The target is a bacterial protein containing a HIT (histidine triad) domain, and the sequence used may cover only that domain.

Target sequence: MFELDERLANDTVVIGNFPLSVVLMSRDSRYPWCILVPRMANITESYQLTAEQQQQLCLESAMVAKTLMSEFNGDSMNVAALGNVVSQLHVHHVVRFTSDDTWPGPIWGVGEAVPYSDDVLMAMKSRIAAKLATQQDFIAD

Starting binder, a 71-residue minibinder: GLVMRVDVSQLDKNPNAKTEVDVFRKQDGDRVSYLLVAYRNGVPKQPALTVEARTITEADVRRYFREYFAQ

Predicted complex (target, then binder):
């Protein structure tokens, strides 16, 4: 049975679902940042998915990436799966700006998260969910 | 819900910034308020602003931006 890792759940809010993956948004306000988690039990690496599921994950990732870049007019999209602390397969999508806190380096392990306030968190969730809802097969939470 | 998105980039001191304000209407009984969330290049300014008013116009939003977010 699929269950979202507790650390991921604590650090994010659910935005909605594609056919394969749940879409999360990071609580760190420094970046527009979404995370895809395939709703499959015991998956830690993408090669453990079937070929069809790997193709679906790629499509969902592309839709998230395009949506975030279009909505926020970013300079670069960073996509990564980093399983060393949270082993459940989760794919980060982070919009980068030349003015952001960590440019040009990767965001992981650098600086401190700046949480959204509750009102701003919900506004950001709504903004991303509305834009993702224009994509095929996305269902907002 | 979201009732308005106002481009305020011309009011931003950085001429290259894309700056917007989202306006959410909230109603609690007979009281109406608006939550204004300003974003610069996709990054929200915090805290957000809540104003009590029956209505809100784009001109109001630009004035609130100047007063509370642009400084």
């Amino acid at each position: 049975m699929f269950e979202l890792d507790e650390r991921l759940a604590n650090d994010t809010v659910v935005i909605g679902n594609f056919p394969l993956s749940v879409v999360l948004m990071s609580r760190d306000s420094r970046y527009p940042w979404c995370i895809l988690v395939p709703r499959m039990a015991n998956i830690t690496e993408s090669y453990q998915l079937t070929a069809e599921q790997q193709q679906q994950l790629c499509l969902e990732s592309a839709m998230v990436a395009k949506t975030l870049m279009s909505e926020f007019n970013g300079d670069s999209m960073n996509v990564a799966a980093l399983g060393n602390v949270v082993s459940q397969l989760h794919v980060h999508h982070v919009v980068r700006f030349t003015s952001d806190d960590t440019w040009p380096g990767p965001i992981w392990g650098v600086g401190e998260a700046v949480p959204y306030s509750d009102d701003v968190l919900m506004a950001m969730k709504s903004r991303i969910a509305a834009k993702l809802a224009t994509q095929q097969d996305f269902i907002a939470d | 819900g979201l009732v308005m998105r106002v481009d305020v980039s011309q009011l931003d001191k950085n001429p290259n910034a894309k700056t917007e304000v989202d306006v959410f209407r909230k109603q609690d009984g007979d009281r109406v308020s608006y939550l204004l969330v300003a974003y610069r290049n996709g990054v929200p300014k915090q805290p957000a602003l809540t104003v009590e008013a029956r209505t809100i116009t784009e001109a109001d939003v630009r004035r609130y931006f100047r007063e509370y977010f642009a400084q």

The site on the target combined helical residues (Glu71, Phe72, Asp119, Val120, Ala123, Met124 and Arg127) with loop residues (Ser29, Arg30, Pro32, Phe97, Ser99 and Val114 through Ser117). The starting binder met it with three strands and a loop. All structures and binding outcomes here were computed, and none was measured in an experiment. Each step made one or two changes to the current lead, the best binder up to that point.

## Step 1: Positions 5 and 46

The Arg5→Tyr, Gln46→Asp variant's predicted affinity for the target decreased. Arg5, on the binder's first strand, had formed a salt bridge with target Glu71. The binder's loop residue Gln46 had hydrogen-bonded to target Ser29 and Ser117 and rested against Tyr116 and Val120. Tyrosine lacks the positive charge, and aspartate is shorter than glutamine and cannot donate the same hydrogen bonds. Either could have mattered, but the variant could not be placed reliably.

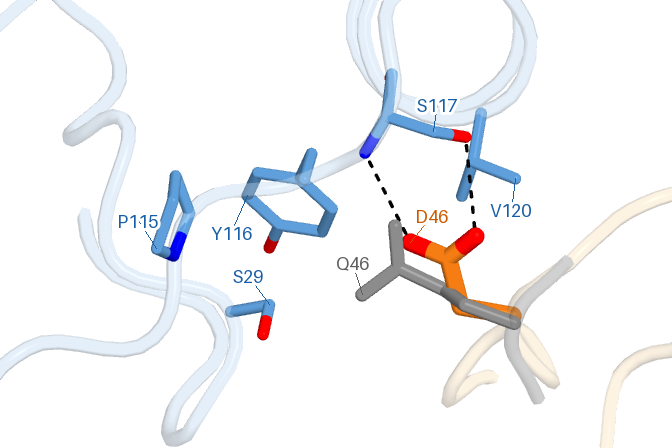
Gln46→Asp near target Ser29, Pro115, Tyr116, Ser117 and Val120, with the old side chain gray, the new one orange and target residues blue. Each close-up shows one of several predicted models, with close polar atoms joined by dashes; a bond that most other predictions lack is treated as absent in the text.

## Step 2: Positions 44 and 46

Modeling suggested that, upon Pro44→Trp and Gln46→Trp, the binder lost much of its affinity. Both original loop residues had lain against target Tyr116 and Val120. Two bulky rings may have overfilled this patch while removing proline's rigidity and glutamine's hydrogen bonds. No dependable pose emerged, and the starting design remained the current lead.

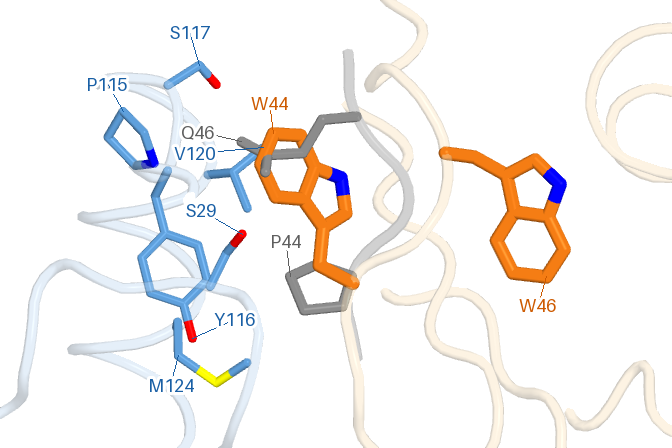
Pro44→Trp and Gln46→Trp near target Ser29, Pro115, Tyr116, Ser117, Val120 and Met124.

## Step 3: Positions 18 and 24

The predicted effect of Lys18→Arg with Phe24→Leu was stronger binding. In a binder loop, Arg18 grazed target Asn73, where lysine had made no lasting contact. On the second strand, Leu24 took over phenylalanine's packing against target Ala123. Binder Gln46 also gained a hydrogen bond to the backbone of target Pro115, while binder Val37 lost touch with Ala123. The credit could not be divided, and both changes were carried forward.

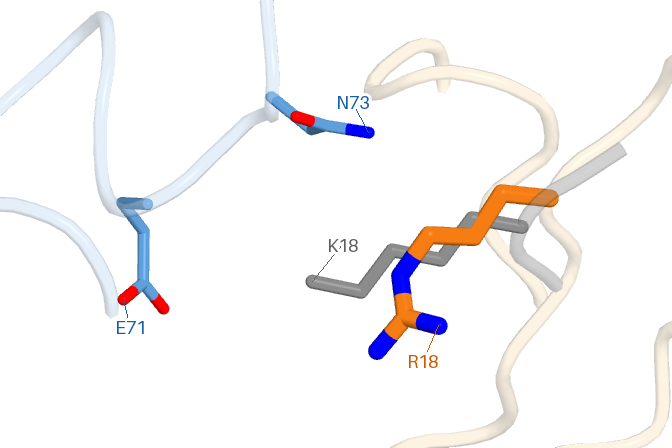
Lys18→Arg near target Glu71 and Asn73.

## Step 4: Position 24

Under Leu24→Ile, predicted binding to the target was better. Both side chains packed against target Ala123, so the contacts alone did not explain the gain. Isoleucine branches close to the backbone and favors strands, so it may have steadied the second strand or fitted the small alanine more closely. This variant became the current lead.

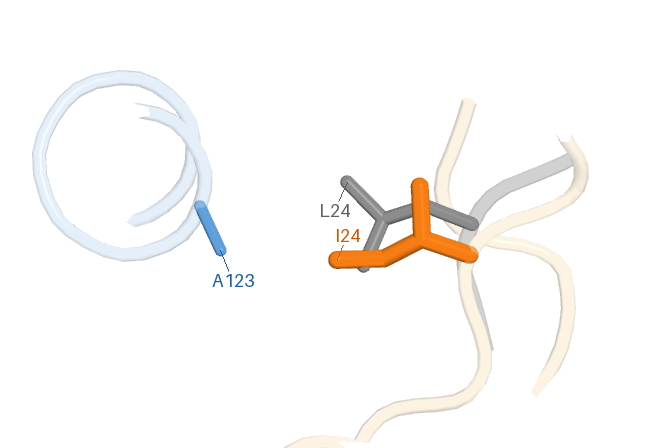
Leu24→Ile beside target Ala123.

## Step 5: Positions 24 and 44

Ile24→Ala with Pro44→Met, compared with the current lead, was predicted to reduce affinity sharply. Ile24 had covered target Ala123, and Pro44 had nestled against target Ser29, Tyr116 and Val120. Alanine may have been too short to reach its partner, and methionine may have loosened the loop. The model found no convincing placement, and neither change was kept.

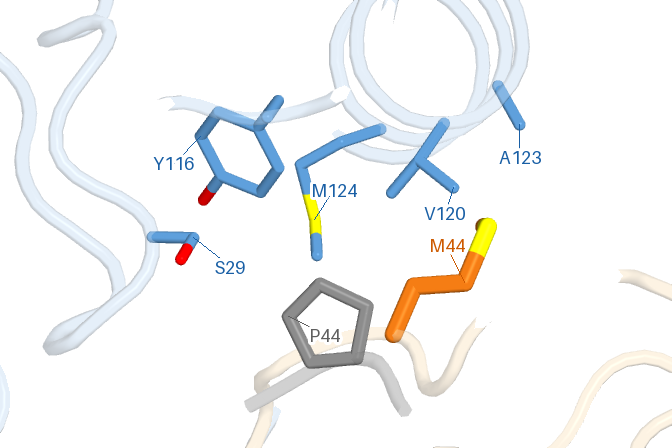
Pro44→Met near target Ser29, Tyr116, Val120, Ala123 and Met124.

## Step 6: Positions 14 and 18

The Asn14→Asp, Arg18→Lys variant's computed affinity decreased. Binder loop position 14 had no persistent target contact in either form, and Lys18 lay against target Asn73 as arginine had. The contacts therefore offered no explanation. A preference for arginine would fit step 3, but the added negative charge could also have been responsible. The current lead stood.

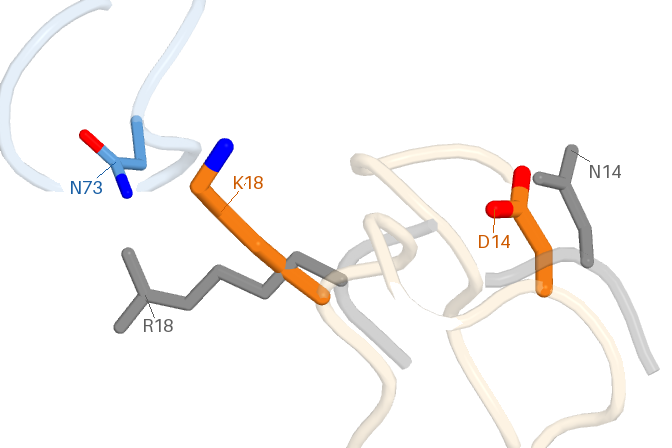
Arg18→Lys and Asn14→Asp, with target Asn73.

## Step 7: Position 20

Modeling suggested that, upon Glu20→Asp, the binder retained about the same affinity. This second-strand residue formed a salt bridge with target Arg127 before and after. The shorter acid still reached its partner, which suggested that exact length mattered little here. The current lead kept its glutamate.

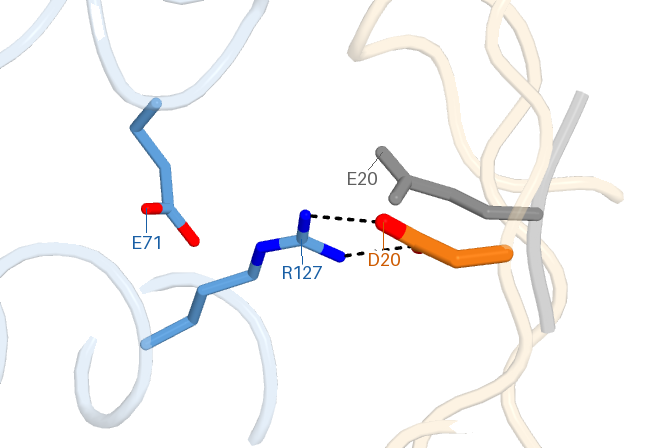
Glu20→Asp near target Glu71 and Arg127.

## Step 8: Position 64

The expected effect of Tyr64→Leu was binding that was neither appreciably stronger nor weaker. Position 64 lay in the binder's helix, and neither side chain engaged the target consistently. Leucine suits helices and was apparently tolerated, but the change was not adopted at this step.

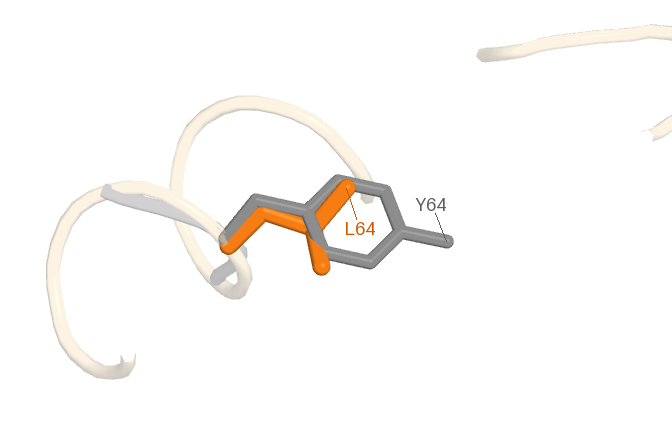
Tyr64→Leu, with no target residue close enough to be drawn.

## Step 9: Position 42

Under Gly42→Leu, modeled binding was far worse. The binder's loop glycine had only brushed target Pro32, Phe72, Phe97 and Met124. Leucine packed against Phe72 and made a backbone hydrogen bond to target Asn73, but the whole pose moved. Binder Lys26 gained a salt bridge to target Asp119, while binder Asp22 lost one to Arg127, Tyr39 traded target Met124 for Phe72, and Arg18 left Asn73. The original fit probably needed glycine's small size or backbone freedom, and the change was dropped.

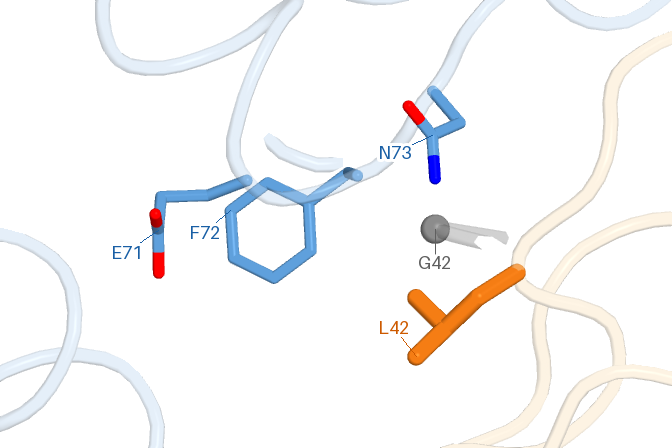
Gly42→Leu near target Glu71, Phe72 and Asn73, with the old binder laid onto the new pose.

## Step 10: Positions 35 and 43

Leu35→Lys with Val43→Ala was predicted to reduce affinity relative to the current lead. On the binder's third strand, Leu35 had packed against target Asp119, and lysine instead hydrogen-bonded to that residue's backbone without forming a salt bridge. In the loop, Ala43 rested on target Arg30, which valine had only skimmed. Binder Arg18 gained polar contacts with target Asn73 and Asp75, but Ile24 came away from target Ala123. The lost packing may have outweighed the polar gains, and neither change was kept.

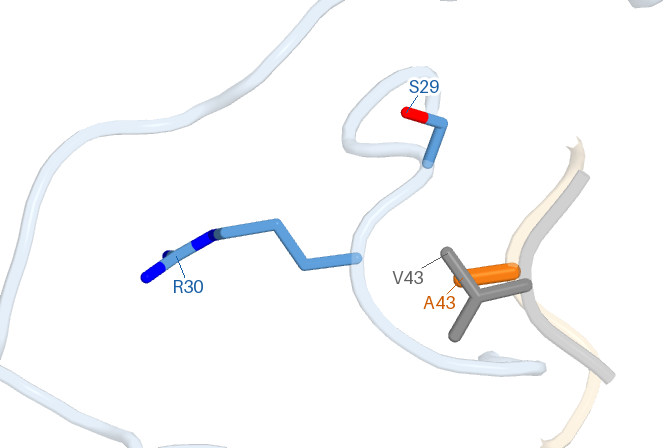
Val43→Ala near target Ser29 and Arg30.

## Step 11: Positions 13 and 20

The Lys13→Gly, Glu20→Asp variant's predicted affinity increased. Asp20 kept the salt bridge with target Arg127, and binder loop position 13 made no regular target contact before or after. Since Glu20→Asp alone had been neutral in step 7, the gain seemed to come from Gly13 or from the combination. Glycine may have eased the loop's conformation, though the contacts gave no evidence of this. Both changes entered the current lead.

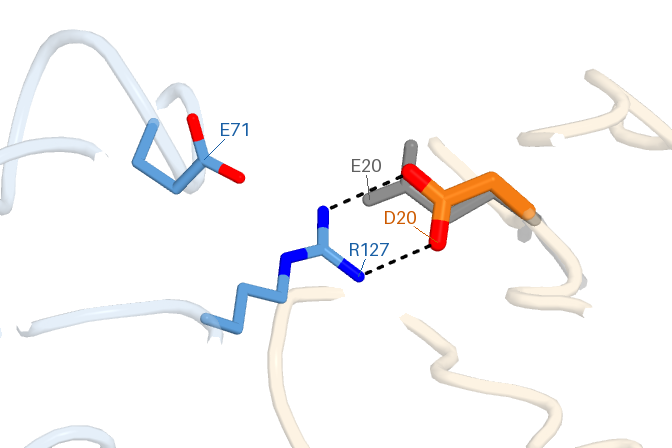
Glu20→Asp beside target Glu71 and Arg127.

## Step 12: Positions 64 and 68

Modeling suggested that, upon Tyr64→Leu and Tyr68→His, the binder gained affinity. Neither helix position held a target contact in either form. On the binder's third strand, however, Val37 now packed against target Val120, and Tyr39 hydrogen-bonded to the backbone of target Met124. The altered helix may have adjusted how the strands sat. Tyr64→Leu had been neutral on an earlier lead, which pointed to His68 or the pair, and both were carried forward.

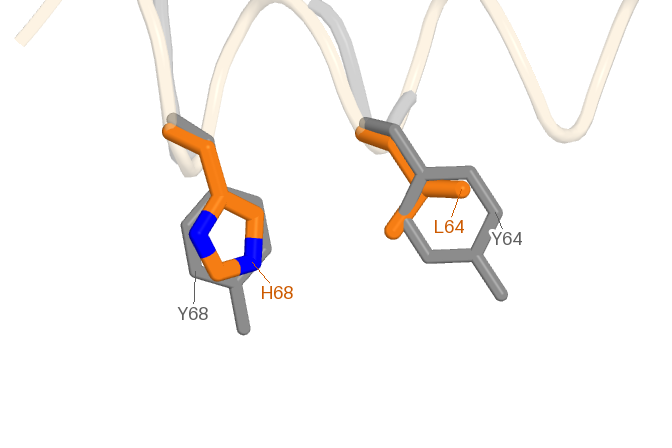
Tyr64→Leu and Tyr68→His, with no target residue near enough to be drawn.

## Step 13: Positions 5 and 20

The predicted effect of Arg5→Leu with Asp20→Ser was much weaker binding. Binder Arg5 had paired with target Glu71 and lain against target Arg127 despite their like charges, while binder Asp20 had paired with Arg127. Neutral side chains could make neither salt bridge, a plausible reason why no trustworthy pose was found. The current lead was unchanged.

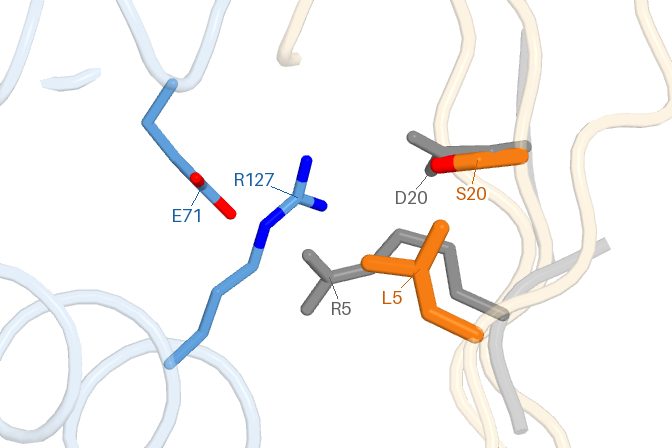
Arg5→Leu and Asp20→Ser near target Glu71 and Arg127.

## Step 14: Positions 5 and 43

Under Arg5→Tyr and Val43→Tyr, predicted binding was far worse. As in step 1, tyrosine removed the charge that had complemented target Glu71. Val43 had been packing against target Arg30, where a large ring may have crowded the target's loop. The variant's position was too uncertain to tell these effects apart, and it was set aside.

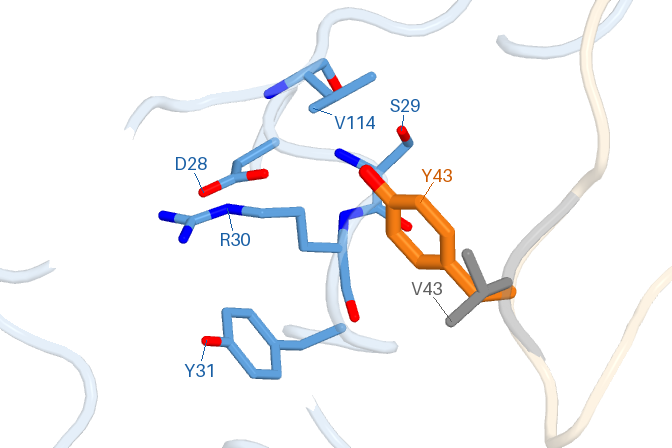
Val43→Tyr near target Asp28, Ser29, Arg30, Tyr31 and Val114, with the variant laid onto the earlier design's pose.

## Step 15: Position 39

Tyr39→Leu, compared with the current lead, was predicted to reduce affinity greatly. This third-strand tyrosine had packed against target Met124 and Arg127 and hydrogen-bonded to the Met124 backbone. Leucine is hydrophobic but has neither the flat ring nor the hydroxyl, and either may have been needed. This single change left the binder without a reliable pose, so tyrosine stayed.

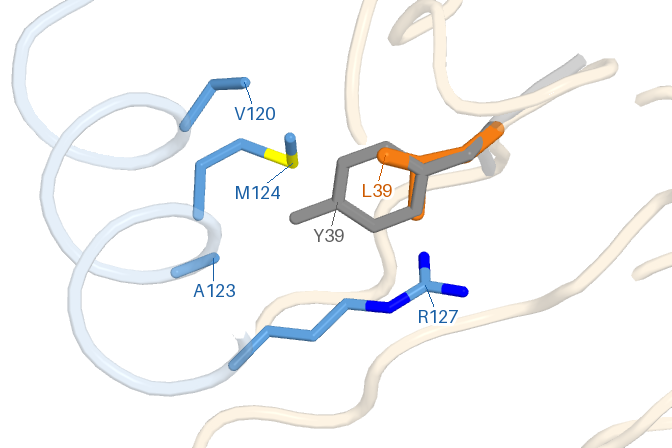
Tyr39→Leu near target Val120, Ala123, Met124 and Arg127.

## Step 16: Positions 41 and 42

The Asn41→Trp, Gly42→Phe variant's modeled affinity decreased steeply. In the binder's loop, Trp41 kept asparagine's contact with target Phe97 and added packing and a hydrogen bond to the backbone at target Phe72. Phe42 found no stable partner, whereas glycine had lightly touched the target. The pose shifted, costing the binder's Val37 its contact with target Val120, Tyr39 its hydrogen bond to Met124, and Val43 its contact with Arg30. Several new contacts matched those of step 9, suggesting that bulk at position 42 again displaced the binder. Neither change was retained.

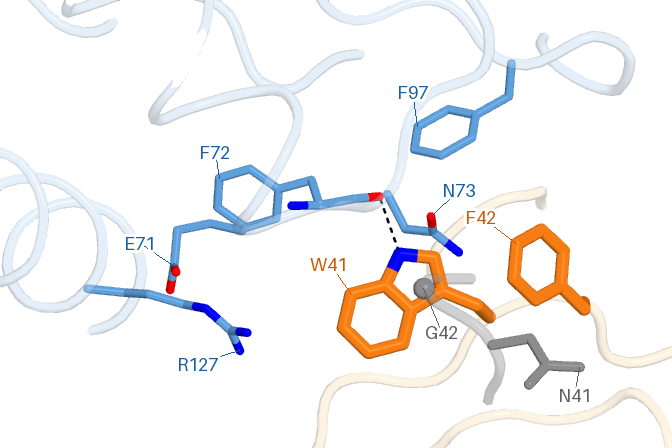
Asn41→Trp and Gly42→Phe near target Glu71, Phe72, Asn73, Phe97 and Arg127, with the old binder laid onto the new pose.

## Step 17: Positions 5 and 20

Modeling suggested that, upon Arg5→Ala and Asp20→Ala, the binder lost a great deal of affinity. The side chains that had paired with target Glu71 and Arg127 were cut back to methyl groups, and no credible pose remained. Because alanine adds no bulk, this result and step 13 together pointed to the missing charged contacts more than to crowding. The current lead stood.

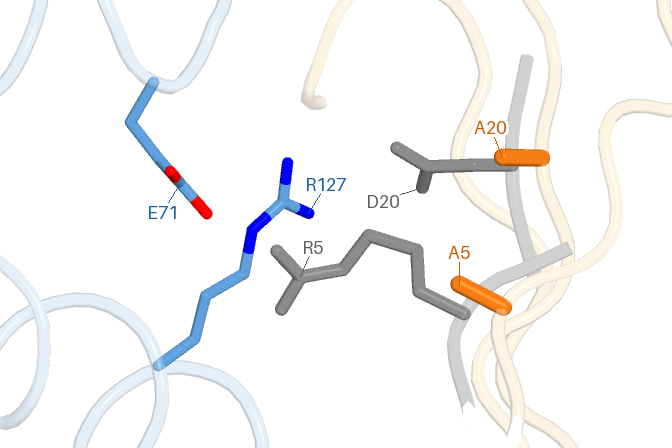
Arg5→Ala and Asp20→Ala near target Glu71 and Arg127.

## The final design

The best design was the one from step 12. It differed from the start by Lys13→Gly, Lys18→Arg, Glu20→Asp, Phe24→Ile, Tyr64→Leu and Tyr68→His, and it was predicted to bind far better, with a confidently modeled interface.

Final binder sequence: GLVMRVDVSQLDGNPNARTDVDVIRKQDGDRVSYLLVAYRNGVPKQPALTVEARTITEADVRRLFREHFAQ

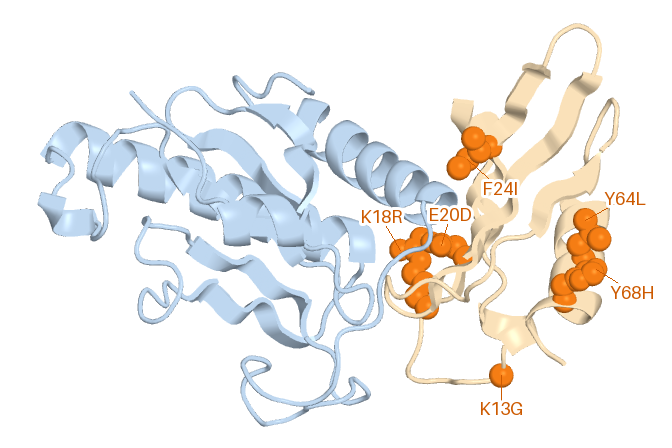
The final complex, with the target pale blue, the binder pale orange and side chains that differ from the start as orange spheres.

## What the target wants from a binder

The predictions favored complementary charges at target Glu71 and Arg127, supplied by binder Arg5 and by acids at binder positions 20 and 22. Aspartate or glutamate served at position 20. Every variant lacking Arg5 fared worse, although each carried a second change.

Along the target helix from Asp119 to Arg127, the models favored close packing by the binder's strands: Ile24 on Ala123, Leu35 on Asp119, Val37 on Val120, and Tyr39 on Met124 and Arg127. Single changes supported isoleucine over leucine at position 24 and, strongly, tyrosine over leucine at position 39.

In the binder's loop, they favored glycine at position 42, with Asn41 on target Phe97, Val43 on Arg30, and Pro44 and Gln46 against Tyr116 and Val120. Gln46 also supplied hydrogen bonds to target Pro115 and Ser117. Binder positions away from the interface, such as 13 and 68, appeared to help indirectly.

The predictions argued against neutralizing the charged pairs, giving up the tyrosine at position 39, or adding bulk to the loop from position 41 to 46, where extra contacts did not make up for a displaced binder.